Biochemist: The target is cytokinin riboside 5'-monophosphate phosphoribohydrolase from Lentinula: MVVPSAPKPARSICVLCGGNTGTEGKYAKLADDLAMLFHRNNWRLVYGGSPRGIMGRVSRTLAELGGEVIGIKPTPFLKYSNGKLPEWGYNELVPDIHTQKARMAELSDGYLFLPGGFGTLEEFCAFRMWRKLGIIQAPLVLLNFENYYEDLVKWIGLGADEGFISANAAAAFSIAPSLDSVHETFSSCSYVTDERLDLSDMAPPCDKEYLGRQLPVF

The starting design is a 92-residue minibinder: SAEEFFRRTLDVEAKLRRARNEFIYRLKITLLFYRDERERARLIKEASEEAIRMLEEVLENDREYLDEEEYRFYSSVLEKAKEYAEEYGRKL

In silico complex, binder last:
């Protein structure tokens, strides 16, 4: 069967969050509202391939609406989903979490972090450093849903006050209080608007910041 | 098959993003950590030549997986890489 030449998604957005939805209706509603946001804007979803939790609900709902959904699942994590990939969307298996993050990043032109635990925090820190170093070149957005990330934001500010985090690093992501803010951020960052690579865009950040810091080893 | 064509489309998108991102990364590292003008020029030229190689390979061989907007964008990245390779090659 020949796949029709459909319009490509307006954006490809990687969404990262915790593995559990919990029992509260607010996270189920968030998942449904997020899927509708993606559908209305013709955004492709890239995620970690979980059939359960918030991401299982977002991915399934979007796929049922006809949206493009790409799951990237580490093989060792199949045991947490009864040995199965989701029955919806397009799914890839990868050997480990490092390959998973790299694959999700290279397939995406936007990164959205929903409420989550240590895995989500680890992903945020990795992608944040990758964006700082130019390994990825797309917006990072924390959804501060009902202030879930408020203490993390405060901690980052403390790190900046104490001199462990540069002011530029502390400001190198967007904090969205709502899905309306998410919509605004990703709607203004079109793939076409990133086409310019002049020398001024590639000049190093403020010399004071980089001259006083060591780059992480990559 | 339809699934295989889709997979190839995703792989081509990933290759192009990687080529641009690595180019920008190497330029940023060079400008950040190297103050000698001749060494900067050499490293920028090398990064630009690698970007040319990676982008030309995909743009020439995988055109069928790109829409017009993608093709124009990455063609402009390729043109920038060629400009930088020539400009900084002259400084050597």

Where does it sit?

Structural biologist: Its first helix runs from the target's Ile70 and Tyr90, past Arg44, Arg103 and Glu106, to the loop around Ile135 and Gln137. Its third helix reaches the target's Lys8 and Leu197. All structures and outcomes here are computed, not measured, so real binding may differ.

Biochemist: With that design as the template, would E13F and R20K disrupt binding?

Structural biologist: Yes, predicted binding weakens. The binder's Glu13 gives up a salt bridge with target Arg44, and Phe13 rests against target Leu107 instead. Lys20 hydrogen-bonds to target Gln137, where Arg20 packed. The binder shifts, losing some contacts through its Arg17 and Phe73. The missing Arg44 pairing is a plausible cause, though neither mutation is isolated.

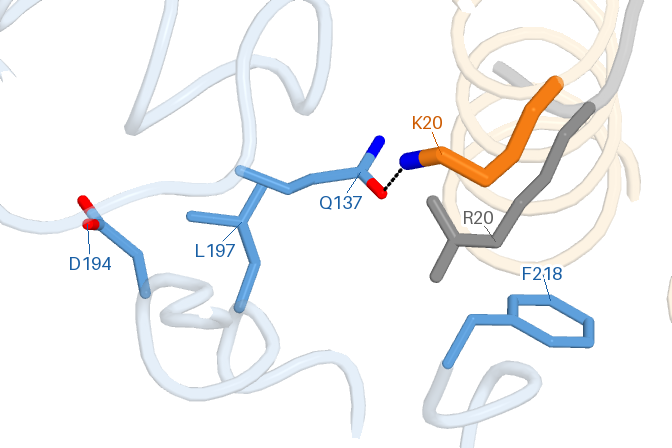
R20K near target Gln137, Asp194 and Leu197, with the old side chain gray, the new one orange and target residues blue. Each close-up shows one of several predicted models, with close polar atoms joined by dashes; the text goes by what most predictions agree on, which may be fewer bonds.

Biochemist: Would swapping the template for the R20L mutant improve our hit?

Structural biologist: No, it's predicted to be a lateral change, so the template stays. Leu20 loses arginine's contact with target Gln137, and a shift separates binder Arg17 from target Asp109. Both interactions seem dispensable.

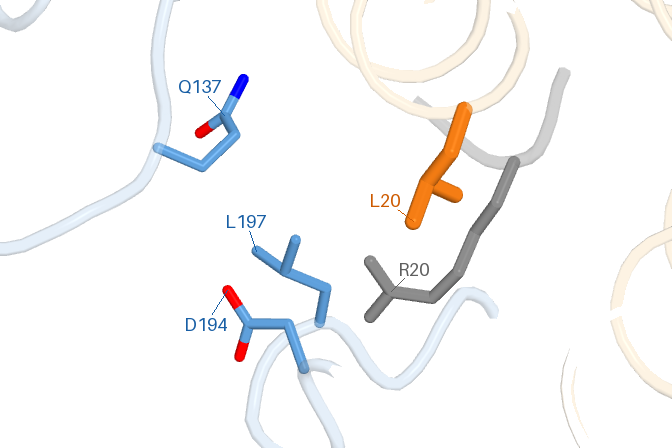
R20L beside target Gln137, Asp194 and Leu197.

Biochemist: Do A14K, R20Y and L27I make the binder less effective?

Structural biologist: Yes, far less in the prediction. In the template, Ala14, Arg20 and Leu27 touch target Glu106, Gln137 and Met202, respectively. The mutant has no reliable placement, so its contacts are unknown. Lysine might crowd the space alanine fits, but any of the three could contribute.

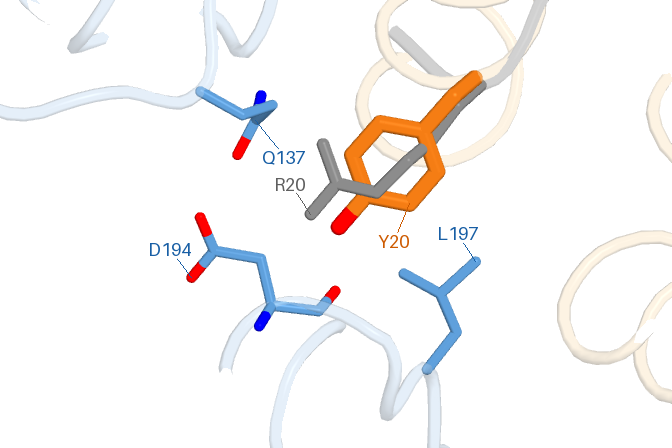
R20Y overlaid on the template's pose, near target Gln137, Asp194 and Leu197.

Biochemist: Tighter or looser binding after L32I?

Structural biologist: Neither, as modelled, and the template is unchanged. Binder Leu32 lies against target Leu215, while isoleucine finds no consistent partner. That hydrophobic contact apparently adds little.

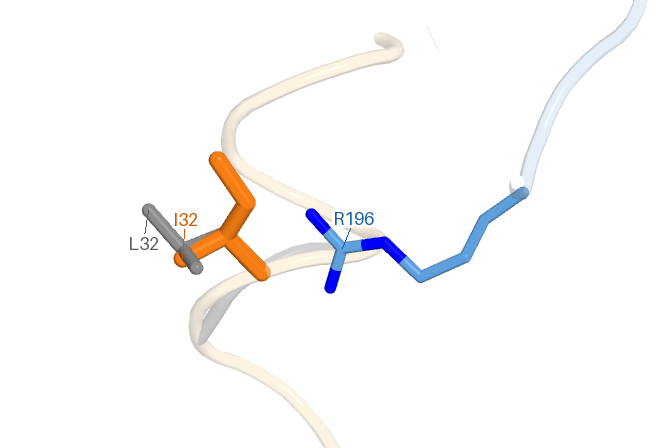
L32I near target Arg196, with the old binder overlaid on the new pose.

Biochemist: Rank the R7Y, Y25F, Y84V mutant against the template: which binds more strongly?

Structural biologist: The template, by a wide predicted margin. Its Arg7 lies against target Tyr90, its Tyr25 covers target Leu133 through Ile135, and its Tyr84 hydrogen-bonds to the backbone of target Leu197. Valine's side chain cannot make that bond, but the mutant's position is too uncertain to assign blame.

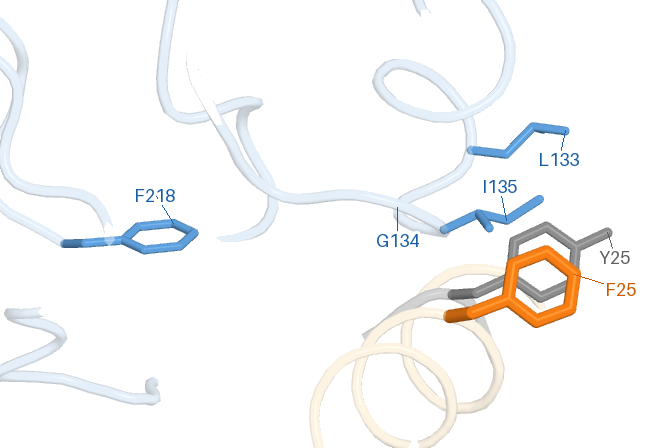
Y25F beside target Leu133, Gly134 and Ile135.

Biochemist: Would E13D alone disrupt binding?

Structural biologist: Yes, severe disruption is predicted, with no dependable binding arrangement. Aspartate keeps the charge of binder Glu13 but is one methylene shorter. I infer that the salt bridge to target Arg44 needs reach as well as charge, which also fits the phenylalanine mutant.

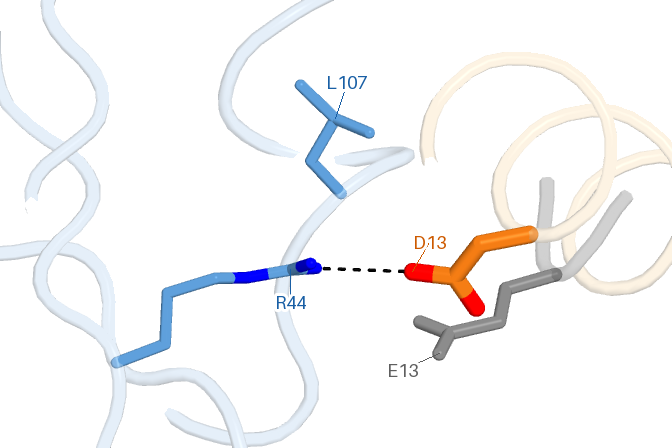
E13D beside target Arg44 and Leu107.

Biochemist: Would swapping in F23Y improve our hit?

Structural biologist: Yes, it's a predicted improvement and becomes the template. Neither ring at binder position 23 consistently touches the target, so the hydroxyl's effect may be indirect. The binder shifts: its Arg17 and Arg18 gain packing against target Glu106, and its Lys28 hydrogen-bonds to the backbone of target Lys132. The salt bridge from Arg17 to target Asp109 disappears again.

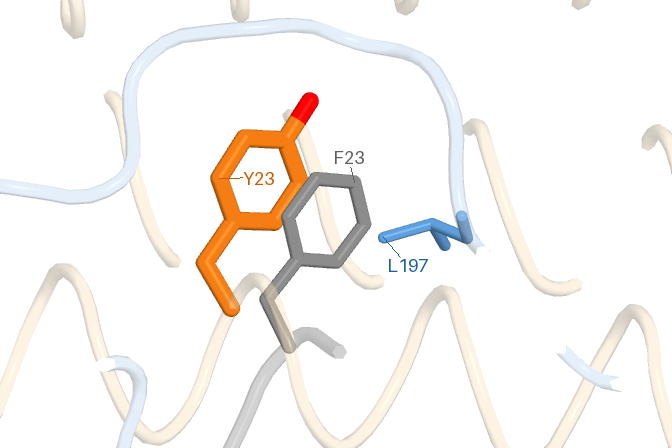
F23Y with target Leu197.

Biochemist: Do D11W, I24M and E70K render this template less effective?

Structural biologist: Yes, computed binding is far poorer, and the mutant cannot be placed with confidence. Binder Asp11 pairs with target Arg103, despite nearby target Glu92, and binder Glu70 pairs with target Lys8. Tryptophan removes one negative charge and lysine reverses the other, while methionine replaces Ile24 against target Gln137. I suspect the salt bridges, but the effects aren't separated.

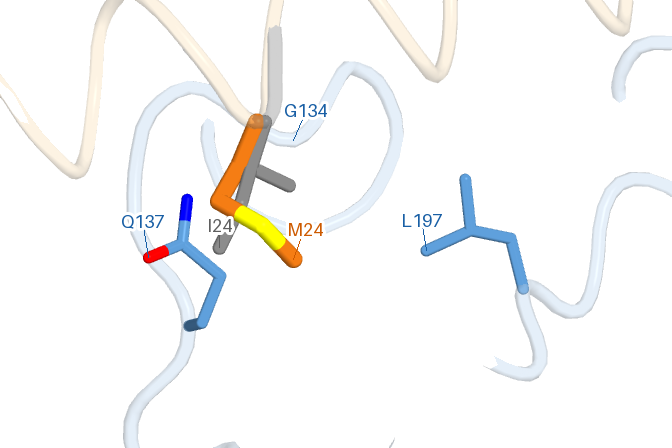
I24M overlaid on the template's pose, near target Gly134, Gln137 and Leu197.

Biochemist: Tighter or looser with R20N and I24Y?

Structural biologist: Neither, really, in the prediction, so these aren't kept. Asn20 only grazes target Gln137, to which the template's Arg20 hydrogen-bonds. Tyr24 retains isoleucine's contact with Gln137 and adds target Gly134, Leu197 and Met202 as the binder shifts. Covering more surface brings no apparent net benefit here.

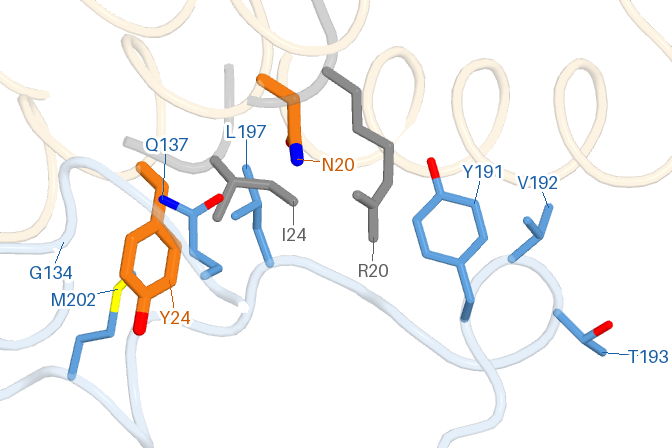
I24Y and R20N among target Gly134, Gln137, Leu197 and Met202.

Biochemist: Which binds more strongly, the template or a mutant with D11N, R17F and R18I?

Structural biologist: The template is predicted to be far stronger. Its Asp11 and Arg18 form salt bridges with target Arg103 and Glu106, and its Arg17 hydrogen-bonds to the target backbone at Glu106 and Ser108. The mutations remove all three charges, and the mutant's placement is unresolved. This polar patch probably suits hydrophobic replacements poorly, though I can't single one out.

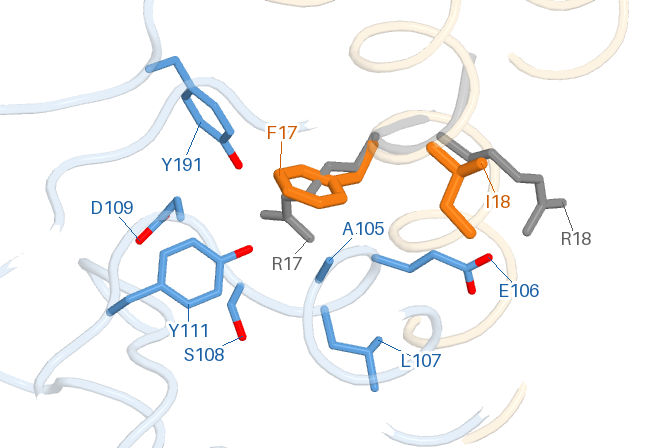
R17F and R18I overlaid on the template's pose, near target Glu106, Ser108 and Asp109.

Biochemist: Would E3K, F6Y and Y25E disrupt binding?

Structural biologist: No, they enhance predicted binding, and this mutant becomes the template. Where binder Glu3 had no lasting contact, Lys3 lies along target Tyr90 and hydrogen-bonds to the backbone of target Asn91. Tyr6 keeps phenylalanine's packing with target Glu68 and Tyr90, loses Ile70, and adds a hydrogen bond to Glu68, a natural partner for a hydroxyl. Glu25 trades tyrosine's contacts with target Leu133 and Ile135 for Gly134 and a hydrogen bond to Gln137. These polar bonds may help, but the binder also sits differently, and no single mutation can take the credit.

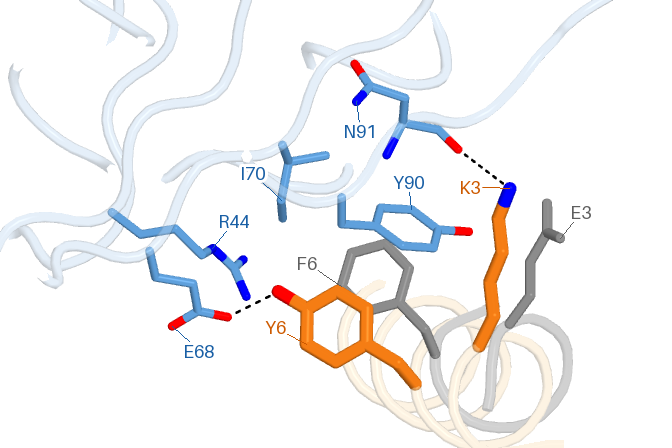
F6Y and E3K near target Glu68, Tyr90 and Asn91, with the old binder overlaid on the new pose.

Biochemist: Would swapping this template for the K3M, R18M mutant improve our hit?

Structural biologist: No, it's a large predicted setback. Met3 still touches target Tyr90 but lacks lysine's hydrogen bond to the Asn91 backbone. Met18 rests on target Glu106 without arginine's salt bridge. The binder shifts, and its Glu13 also loses target Arg44. Packing alone seems a poor substitute for these polar interactions.

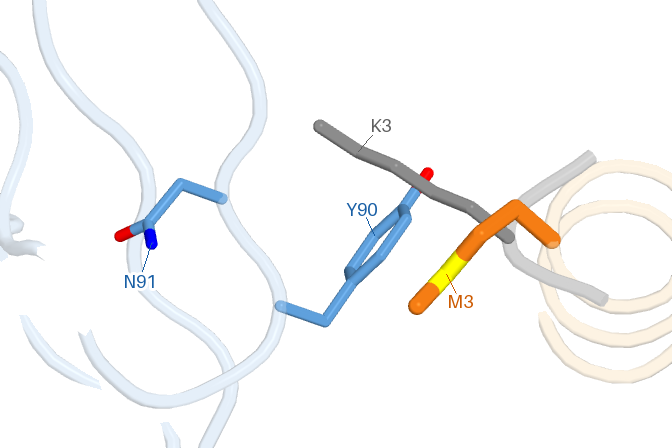
K3M beside target Tyr90 and Asn91.

Biochemist: Do E22Q and V77T render the binder less effective?

Structural biologist: No, it's modelled as about equally effective, and the template stays. Neither glutamate nor glutamine at binder position 22 engages the target consistently. Val77 only brushes target Pro4 and Ser5, and Thr77 just Ser5. Both positions look peripheral, and a new contact between binder Ile24 and target Phe218 brings no evident gain.

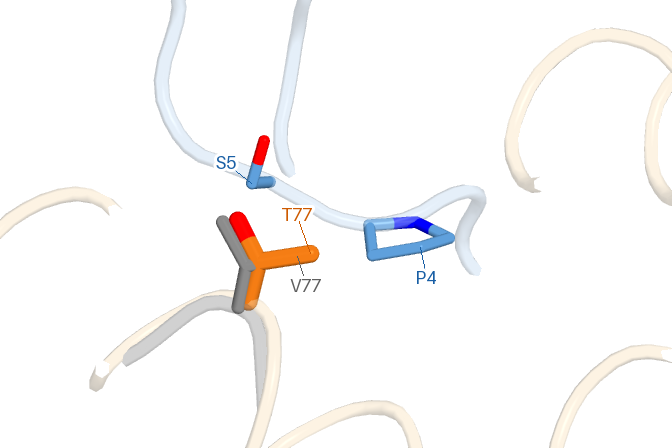
V77T near target Pro4 and Ser5.

Biochemist: Tighter or looser after Y6H and F73I?

Structural biologist: Looser, by prediction. His6 keeps target Tyr90 but loses tyrosine's packing and hydrogen bond with target Glu68, perhaps because it is shorter. Ile73 meets target Thr193, whereas Phe73 lay against target Lys8. The binder shifts, gaining contacts with target Leu197 and Tyr210, but its Arg17 lets go of the target's Ser108 backbone. Either mutation could be responsible.

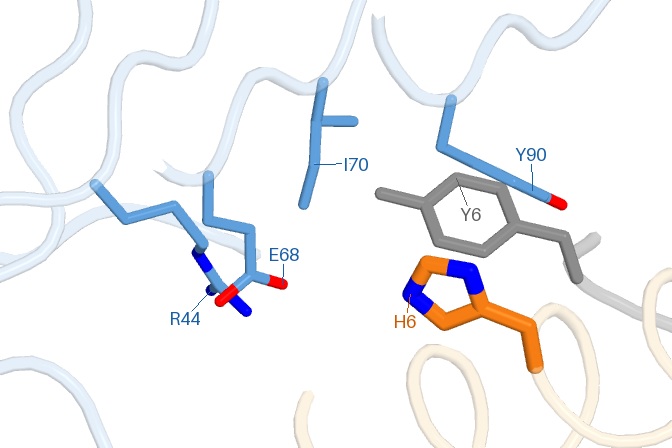
Y6H among target Arg44, Glu68, Ile70 and Tyr90.

Biochemist: Rank the S48Y, A51L mutant against the template: which binds more strongly?

Structural biologist: The mutant is predicted to be stronger, and both mutations are kept. They lie in the binder's second helix, where neither original residue has a regular target partner. Tyr48 reaches target Pro204, and aromatic rings often pack well against proline. Leu51 makes no consistent contact, but the binder adopts a different pose, so it may contribute indirectly.

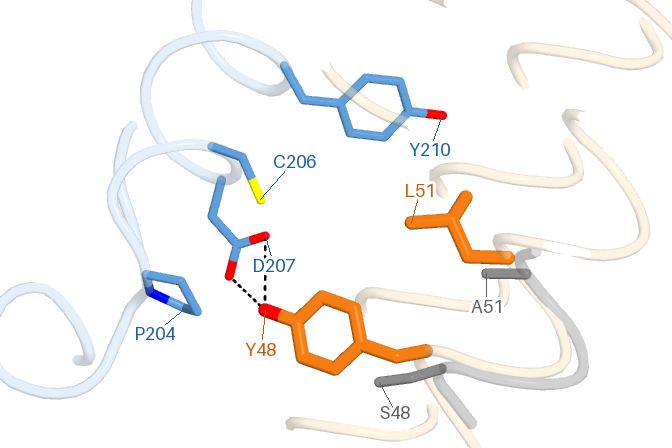
S48Y and A51L near target Pro204, Cys206, Asp207 and Tyr210, with the old binder overlaid on the new pose.

Biochemist: Which design comes out best overall?

Structural biologist: That one, carrying E3K, F6Y, F23Y, Y25E, S48Y and A51L. It is predicted to bind far better than the starting design, with a confidently modelled interface. Its sequence is: SAKEFYRRTLDVEAKLRRARNEYIERLKITLLFYRDERERARLIKEAYEELIRMLEEVLENDREYLDEEEYRFYSSVLEKAKEYAEEYGRKL

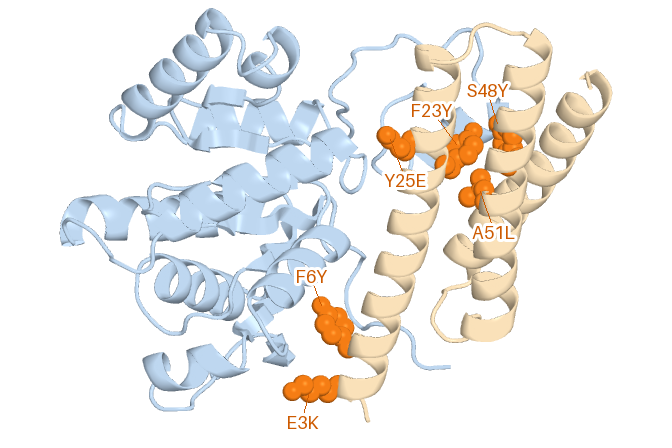
The final complex, with the target pale blue, the binder pale orange and side chains that differ from the start as orange spheres.

Biochemist: So what does this target want from a binder?

Structural biologist: The predictions favor a first helix with matched charges: Asp11 for target Arg103, a full-length Glu13 for target Arg44, and Arg18 for target Glu106, with binder Arg17 hydrogen-bonding to the neighbouring target backbone. Among them, the binder's hydrophobic Leu10 and small Ala14 supply packing. Near target Glu68 and Tyr90, they favor side chains that can both pack and donate hydrogen bonds, like Lys3 and Tyr6. Binder Tyr23 is the only gain isolated by a single mutation; Glu25, Leu51 and the Tyr48 ring on target Pro204 are supported only in combination.

Binder positions 20, 22, 32 and 77 tolerate some substitutions. What the predictions disfavor is shortening Glu13 and, judging from combined mutants, trading the charged contacts for hydrophobic ones or giving up Tyr6's hold on target Glu68.